Engineer: The surface to cover is a patch of strands and adjoining loops on bacterial large ribosomal subunit protein bL21. The binder is a nanobody, numbered sequentially rather than by an antibody scheme.

Target: MYAVIRSGGKQYRVSEGDVLRVEKLPAEVGETVQFDDVLMVGSGSEVKIGTPHVEGGSVKAEVLEQDRHRKVEVTKFKRRQGYRRHHGHRQPYTQVKITGISAG

Starting nanobody: EVQLVESGGGLVQAGGSLRLFCAASGFIAGLVGEAWLRQAPGKRREWVALIFSDGETFYADSVKDRFTISRDNAKNTVSLQMNSLKPEDTAIYFCARISETRGMLWGQGTQVTVSS

In silico complex, binder last:
Amino acid sequence: MYAVIRSGGKQYRVSEGDVLRVEKLPAEVGETVQFDDVLMVGSGSEVKIGTPHVEGGSVKAEVLEQDRHRKVEVTKFKRRQGYRRHHGHRQPYTQVKITGISAG
Amino acid sequence: EVQLVESGGGLVQAGGSLRLFCAASGFIAGLVGEAWLRQAPGKRREWVALIFSDGETFYADSVKDRFTISRDNAKNTVSLQMNSLKPEDTAIYFCARISETRGMLWGQGTQVTVSS
């Protein structure tokens, strides 16, 4: 069974057991999350495609890892023309494992 | 904004063949997949065929072995070859594309009518 979900403004093709990085979610490592925004779900010869969402469709995943948020560093010196603020150079992500796909 | 335009619809006799085309008016970066759906009078829109960007295809049981979805990357088009057409294939056919960043895009549809 496979699906296309929308999370954080991006779309991902997923199958049960897949491990992928999505836009950061407000969840703890080990927590089960449910993706509400399902664009399509398929199993072999049966596919539901949303207009725009699949009614009753859902994807469950377990949070495996949260991207480390870099601490904001403020350096104050009179000789510098600015100070550095860091939010990290990578986009925040949450790594998840797909544990279930439902067509509703 | 990118628009999808279907073509190739029309009237055909049962047992005949027809090829539909779907073209985008601009670039679609991050393509996840493309699909054909159809809506017969008085019925809900139903899925017909799907092709993912890696080339894997899927078909509804009602059209399996009669319809073929194909993608031409050079022309940025997707097509649906429909063989052995039946009156129950009469519907408005819609193409859809799923973009990684744009979500689901729809065409306006093209009429296919299969006469007995």

Analyst: Every structure and binding outcome here is computed, with no experiment behind it. The starting design has no reliable placement on the target. It is our first incumbent, the best design so far, on which each mutant is built and against which it is judged.

Engineer: True or false: F52W in CDR2 with G103L in CDR3 would cost some binding.

Analyst: True, predicted binding falls. Both replacements add bulk, but neither design docks convincingly, so contacts cannot explain the loss.

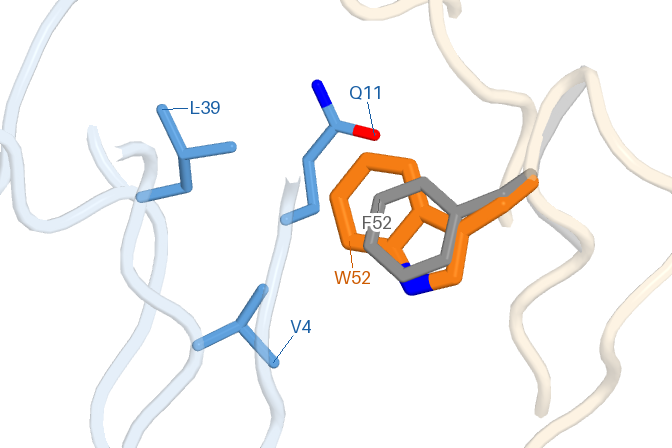
F52W near target V4, Q11 and L39, with the old binder laid onto the new pose (old side chain gray, new orange, target residues blue). Only one of the repeated predictions is pictured each time, with dashes for its possible hydrogen bonds; the text follows the consensus of the predictions, so the two can differ.

Engineer: Up, down or flat: how does L50N in CDR2 with G103K affect binding?

Analyst: Down, in the prediction. A hydrophobic side chain turns polar and a flexible glycine becomes charged, but the placement stays too uncertain to blame either.

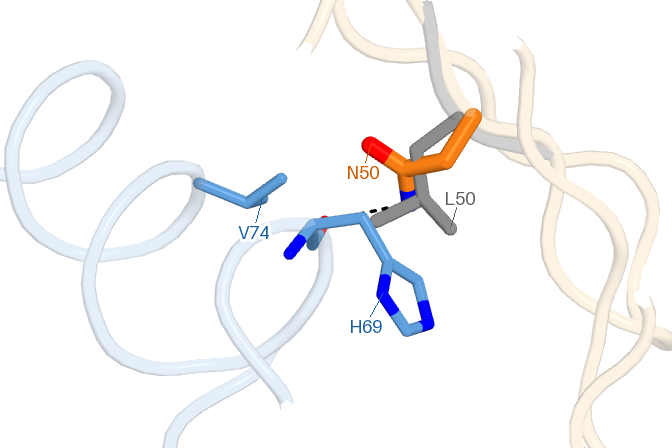
L50N near target H69 and V74, with the old binder laid onto the new pose.

Engineer: Say whether T101N in CDR3 raises binding.

Analyst: It doesn't; it lowers predicted binding. An amide replaces a branched hydroxyl side chain, with no dependable contacts to show why that matters.

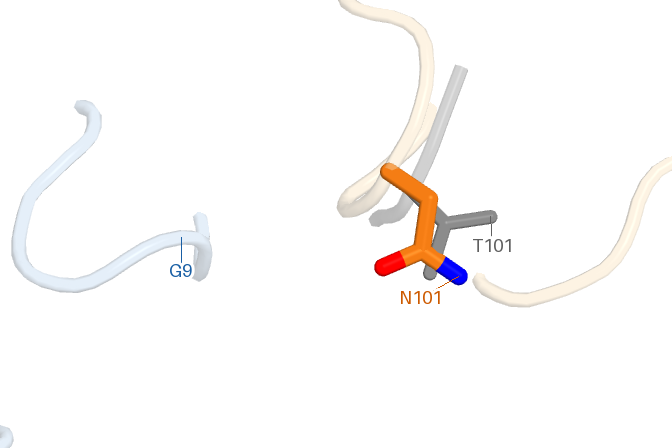
T101N near target G9, with the old binder laid onto the new pose.

Engineer: Suppose G33L were present in CDR1. Would this be a poorer binder?

Analyst: No, a better one, as modelled. The nanobody now has a credible placement, with L33 against target M40. Leucine probably supplies hydrophobic contact that glycine cannot. This mutant becomes the incumbent.

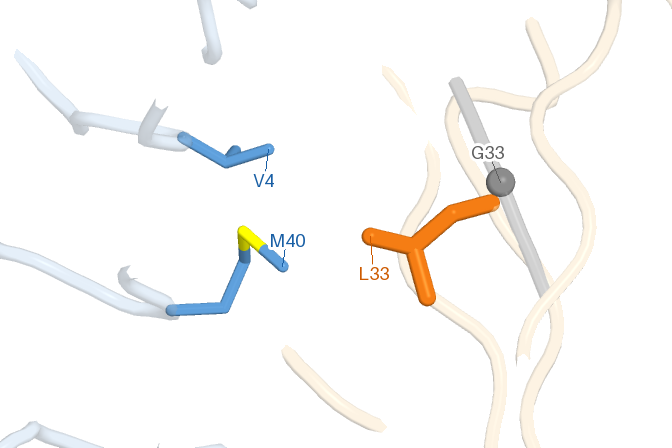
G33L with target V4 and M40.

Engineer: True or false: F58W in CDR2 with E100D in CDR3 would cost binding.

Analyst: True, computed binding drops. The incumbent's F58 rests on target Y2 and G44, and its E100 shares a backbone-to-backbone hydrogen bond with target Q11. With a larger ring and a shorter acid, the placement becomes uncertain, and either replacement could be responsible.

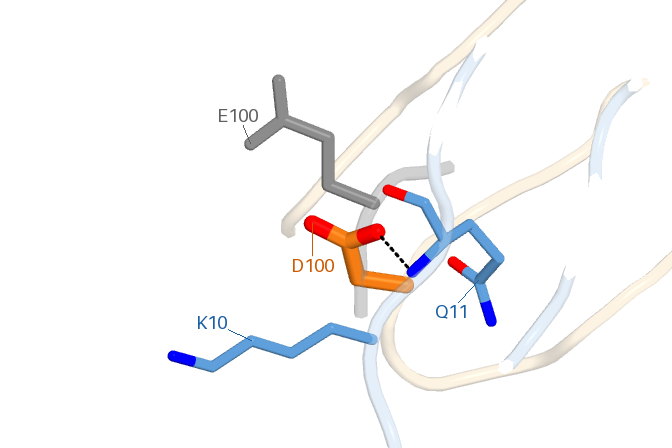
E100D with target K10 and Q11.

Engineer: Up, down or flat for F58I?

Analyst: Down, by prediction, and the docking is unreliable. A branched aliphatic side chain may cover target Y2 and G44 less well than a flat ring.

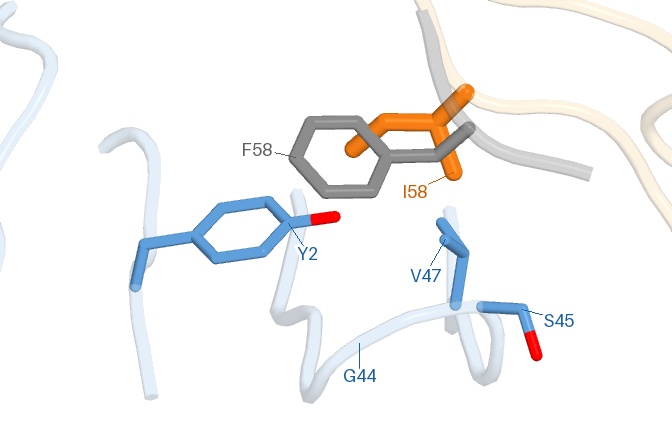
F58I with target Y2, G44, S45 and V47.

Engineer: Does D54V in CDR2 raise binding?

Analyst: It doesn't; predicted binding falls sharply. D54 forms a salt bridge with target R13, which valine cannot do. Losing that charge pair may be why the mutant has no settled position.

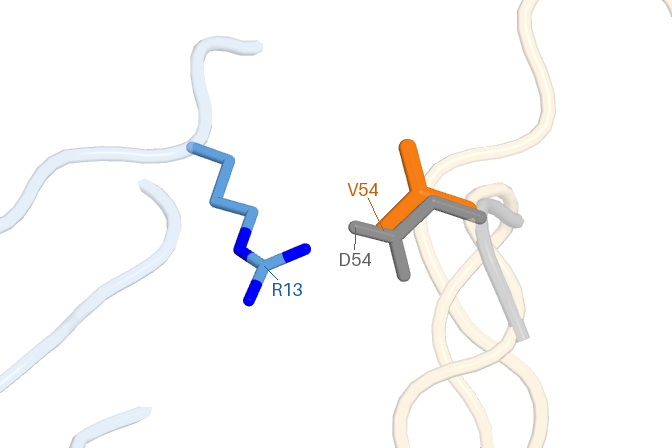
D54V near target R13, with the mutant laid onto the earlier design's pose.

Engineer: Suppose F58E were present. A poorer binder?

Analyst: Yes, a poorer one is predicted, without a trustworthy placement. Both glutamate and isoleucine fall short of phenylalanine, suggesting that target Y2 and G44 favor an aromatic partner.

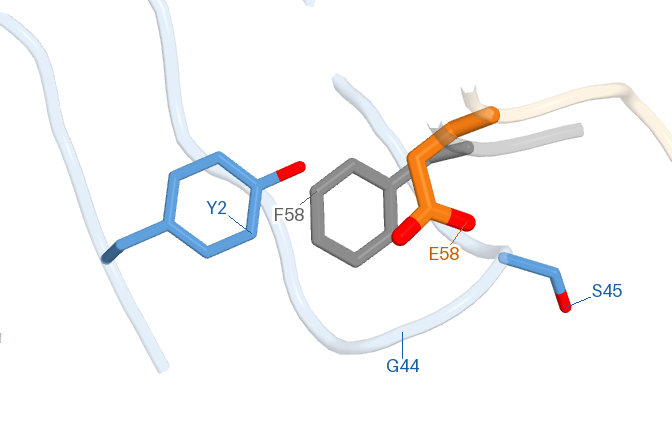
F58E with target Y2, G44 and S45.

Engineer: True or false: V32I in CDR1 would cost binding.

Analyst: False; it gains predicted binding. Valine contacts target V4, while isoleucine, one carbon larger, also reaches target Q11 and probably fills the space better. V32I joins G33L in the incumbent.

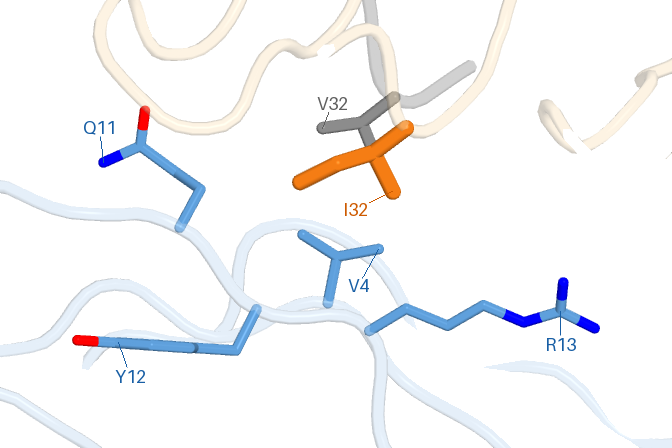
V32I with target V4, Q11, Y12 and R13.

Engineer: Up, down or flat for F52W together with F58W?

Analyst: Up, as computed, and both are carried forward. W52 keeps phenylalanine's contacts with target Y2 and R13 and adds V4 and M40. W58 keeps target Y2 and G44 and spreads onto M40, G42, S43 and V47. The broader rings seem to outweigh a lost hydrogen bond from binder D61 to target S45. Each appears in an earlier losing mutant, but with a different partner and background, and neither is tested alone.

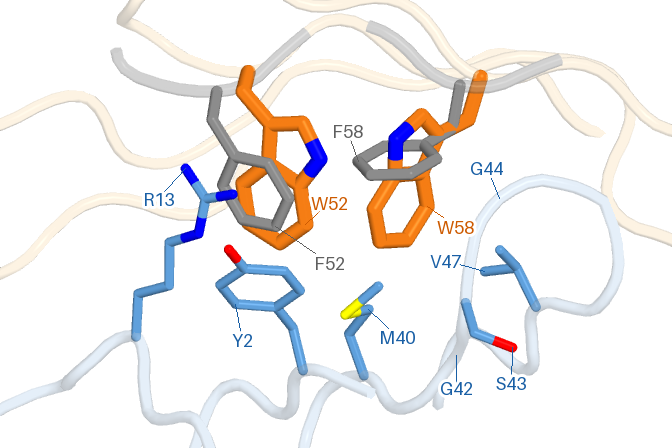
F58W and F52W with target Y2, R13, M40, G42, S43, G44 and V47.

Engineer: Say whether I32V with R102S in CDR3 raises binding.

Analyst: It doesn't; modelled binding declines. I32 nestles against target V4 and Q11, whereas valine only grazes target V4 and R13. Binder position 102 brushes target Q11 either way, so the shorter side chain at 32 is the likelier cause.

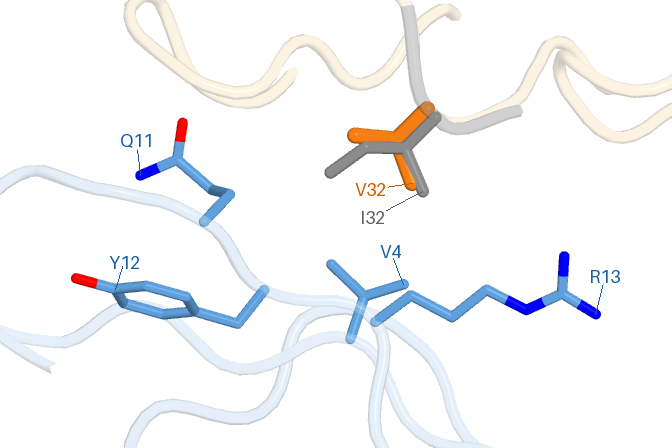
I32V with target V4, Q11, Y12 and R13.

Engineer: Suppose I32Q came with Y59F in CDR2. Would binding be poorer?

Analyst: Yes, far poorer in the prediction, with no reliable docking. Glutamine puts a polar amide where isoleucine meets target V4 and Q11. Y59, which loses its hydroxyl, only skims target G44 and S45. That points toward I32Q without isolating it.

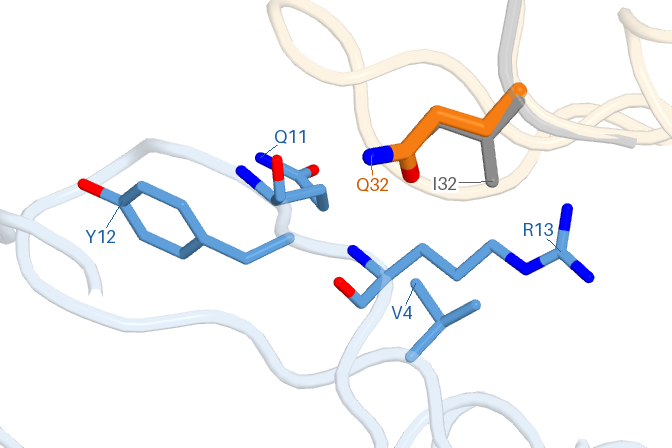
I32Q near target V4, Q11, Y12 and R13, with the mutant laid onto the earlier design's pose.

Engineer: True or false: I98V in CDR3 would cost binding.

Analyst: False; predicted binding is about the same. Isoleucine contacts target V4, Q11 and L39, and valine keeps only Q11. A new backbone hydrogen bond from binder R102 to target Q11 may compensate. The incumbent keeps I98.

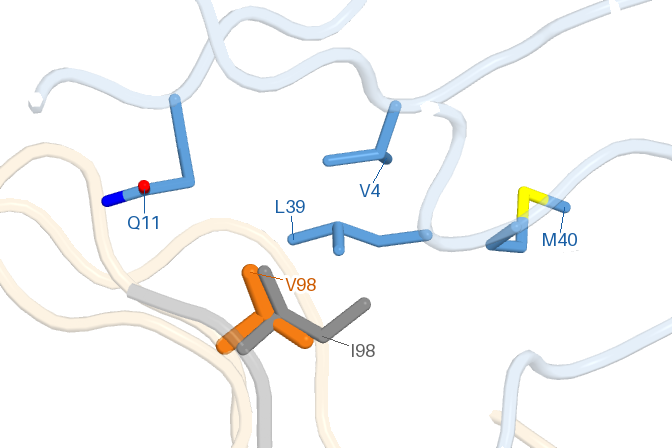
I98V with target V4, Q11, L39 and M40.

Engineer: Up, down or flat for L50N with T101I?

Analyst: Far down, as modelled, and the placement becomes doubtful. L50 lies against target V47, a hydrophobic partner that probably suits asparagine poorly. T101 hardly meets target G9 and Q11, yet replacing it alone lowers the starting design's predicted binding, so either replacement could contribute.

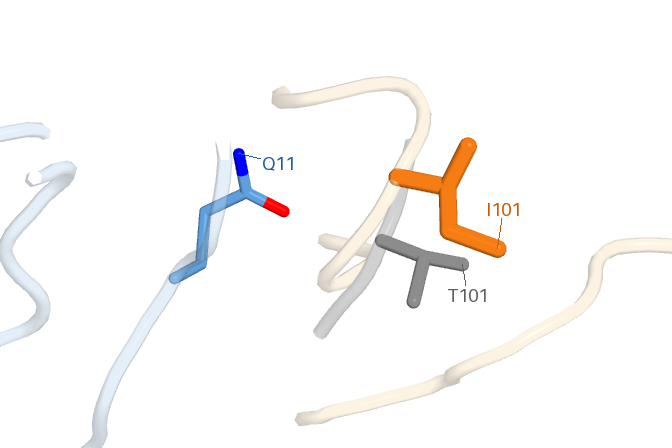
T101I with target Q11.

Engineer: Does W58Q with I98F raise binding?

Analyst: It doesn't; expected binding drops steeply. Q58 hydrogen-bonds to target Y2 and the backbone of G44, and binder D61 regains target S45, but tryptophan's broad packing is gone. F98 keeps target V4 and L39 and trades Q11 for M40 and I49, while binder M104 loses target L39. The new hydrogen bonds seem a poor exchange for the ring, though I98F may share the blame.

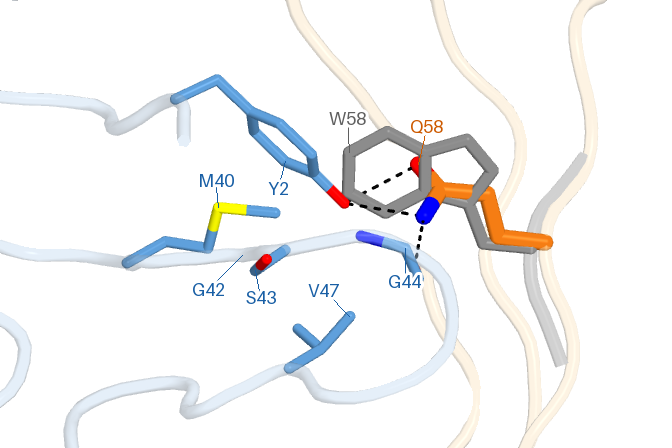
W58Q with target Y2, M40, G42, S43, G44 and V47.

Engineer: Suppose L33F and R102Q were present. A poorer binder?

Analyst: No, a better one by prediction, and the new incumbent. F33 keeps leucine's contact with target M40 and adds V4 and I49. Q102 makes a backbone hydrogen bond to target Q11, which arginine only brushes, while binder L50 loses target V47. Fuller hydrophobic coverage and the new bond may both help.

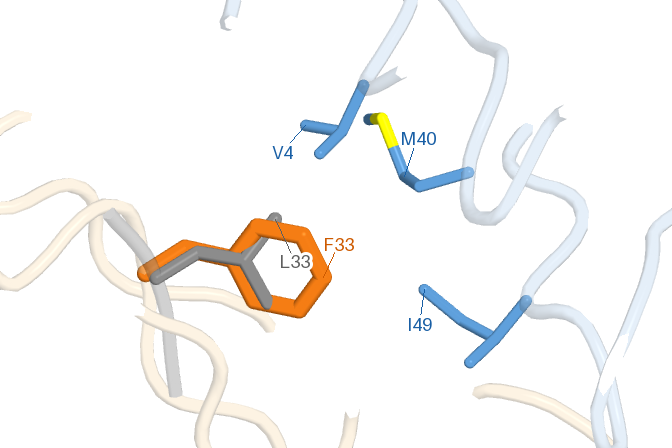
L33F with target V4, M40 and I49.

Engineer: True or false: Q102E would cost binding.

Analyst: False; computed binding is roughly retained. The hydrogen bond to target Q11 persists, plausibly because it uses the binder's backbone and so tolerates the added charge. Q102 stays.

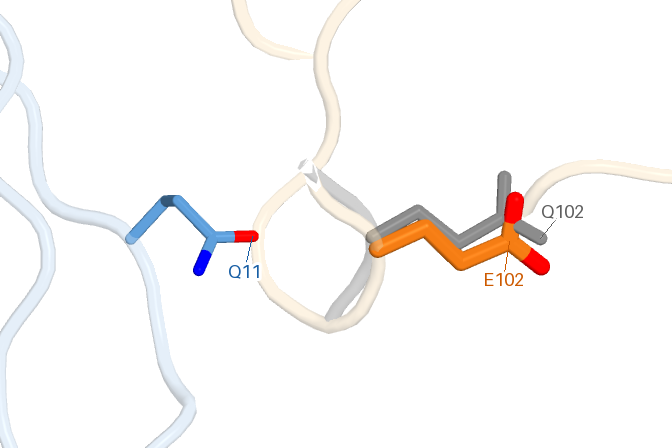
Q102E with target Q11.

Engineer: Which design is best overall?

Analyst: The one carrying V32I, G33F, F52W, F58W and R102Q. Its interface is confidently modelled, and its predicted binding is far better than the starting design's.

Final nanobody: EVQLVESGGGLVQAGGSLRLFCAASGFIAGLIFEAWLRQAPGKRREWVALIWSDGETWYADSVKDRFTISRDNAKNTVSLQMNSLKPEDTAIYFCARISETQGMLWGQGTQVTVSS

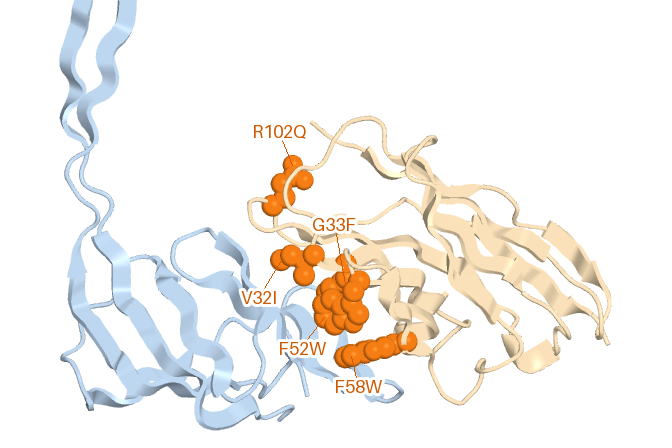
The final complex, with the target pale blue, the binder pale orange and side chains that differ from the start as orange spheres.

Engineer: What does this target want from a binder?

Analyst: The predictions favor broad hydrophobic coverage of target Y2, V4, M40, V47 and I49. On the binder, that means isoleucine at 32, phenylalanine at 33 and tryptophans at 52 and 58. Framework L37, W47 and W106 join M104 around target I49, while binder I98 meets target Q11 and L39, with valine tolerated when tried.

Polar contacts complete the interface. Binder S99, E100 and Q102 hydrogen-bond through their backbones to target Q11. Target R13 appears to want an acidic partner in CDR2, supplied by D54 earlier and E56 in the final design.

The predictions disfavor replacing D54 with valine or giving up the aromatic ring at binder position 58. Mutants with a smaller or polar residue at 32, asparagine at 50, or replacements at 101 or 103 also fare worse, though most of that evidence comes from paired replacements.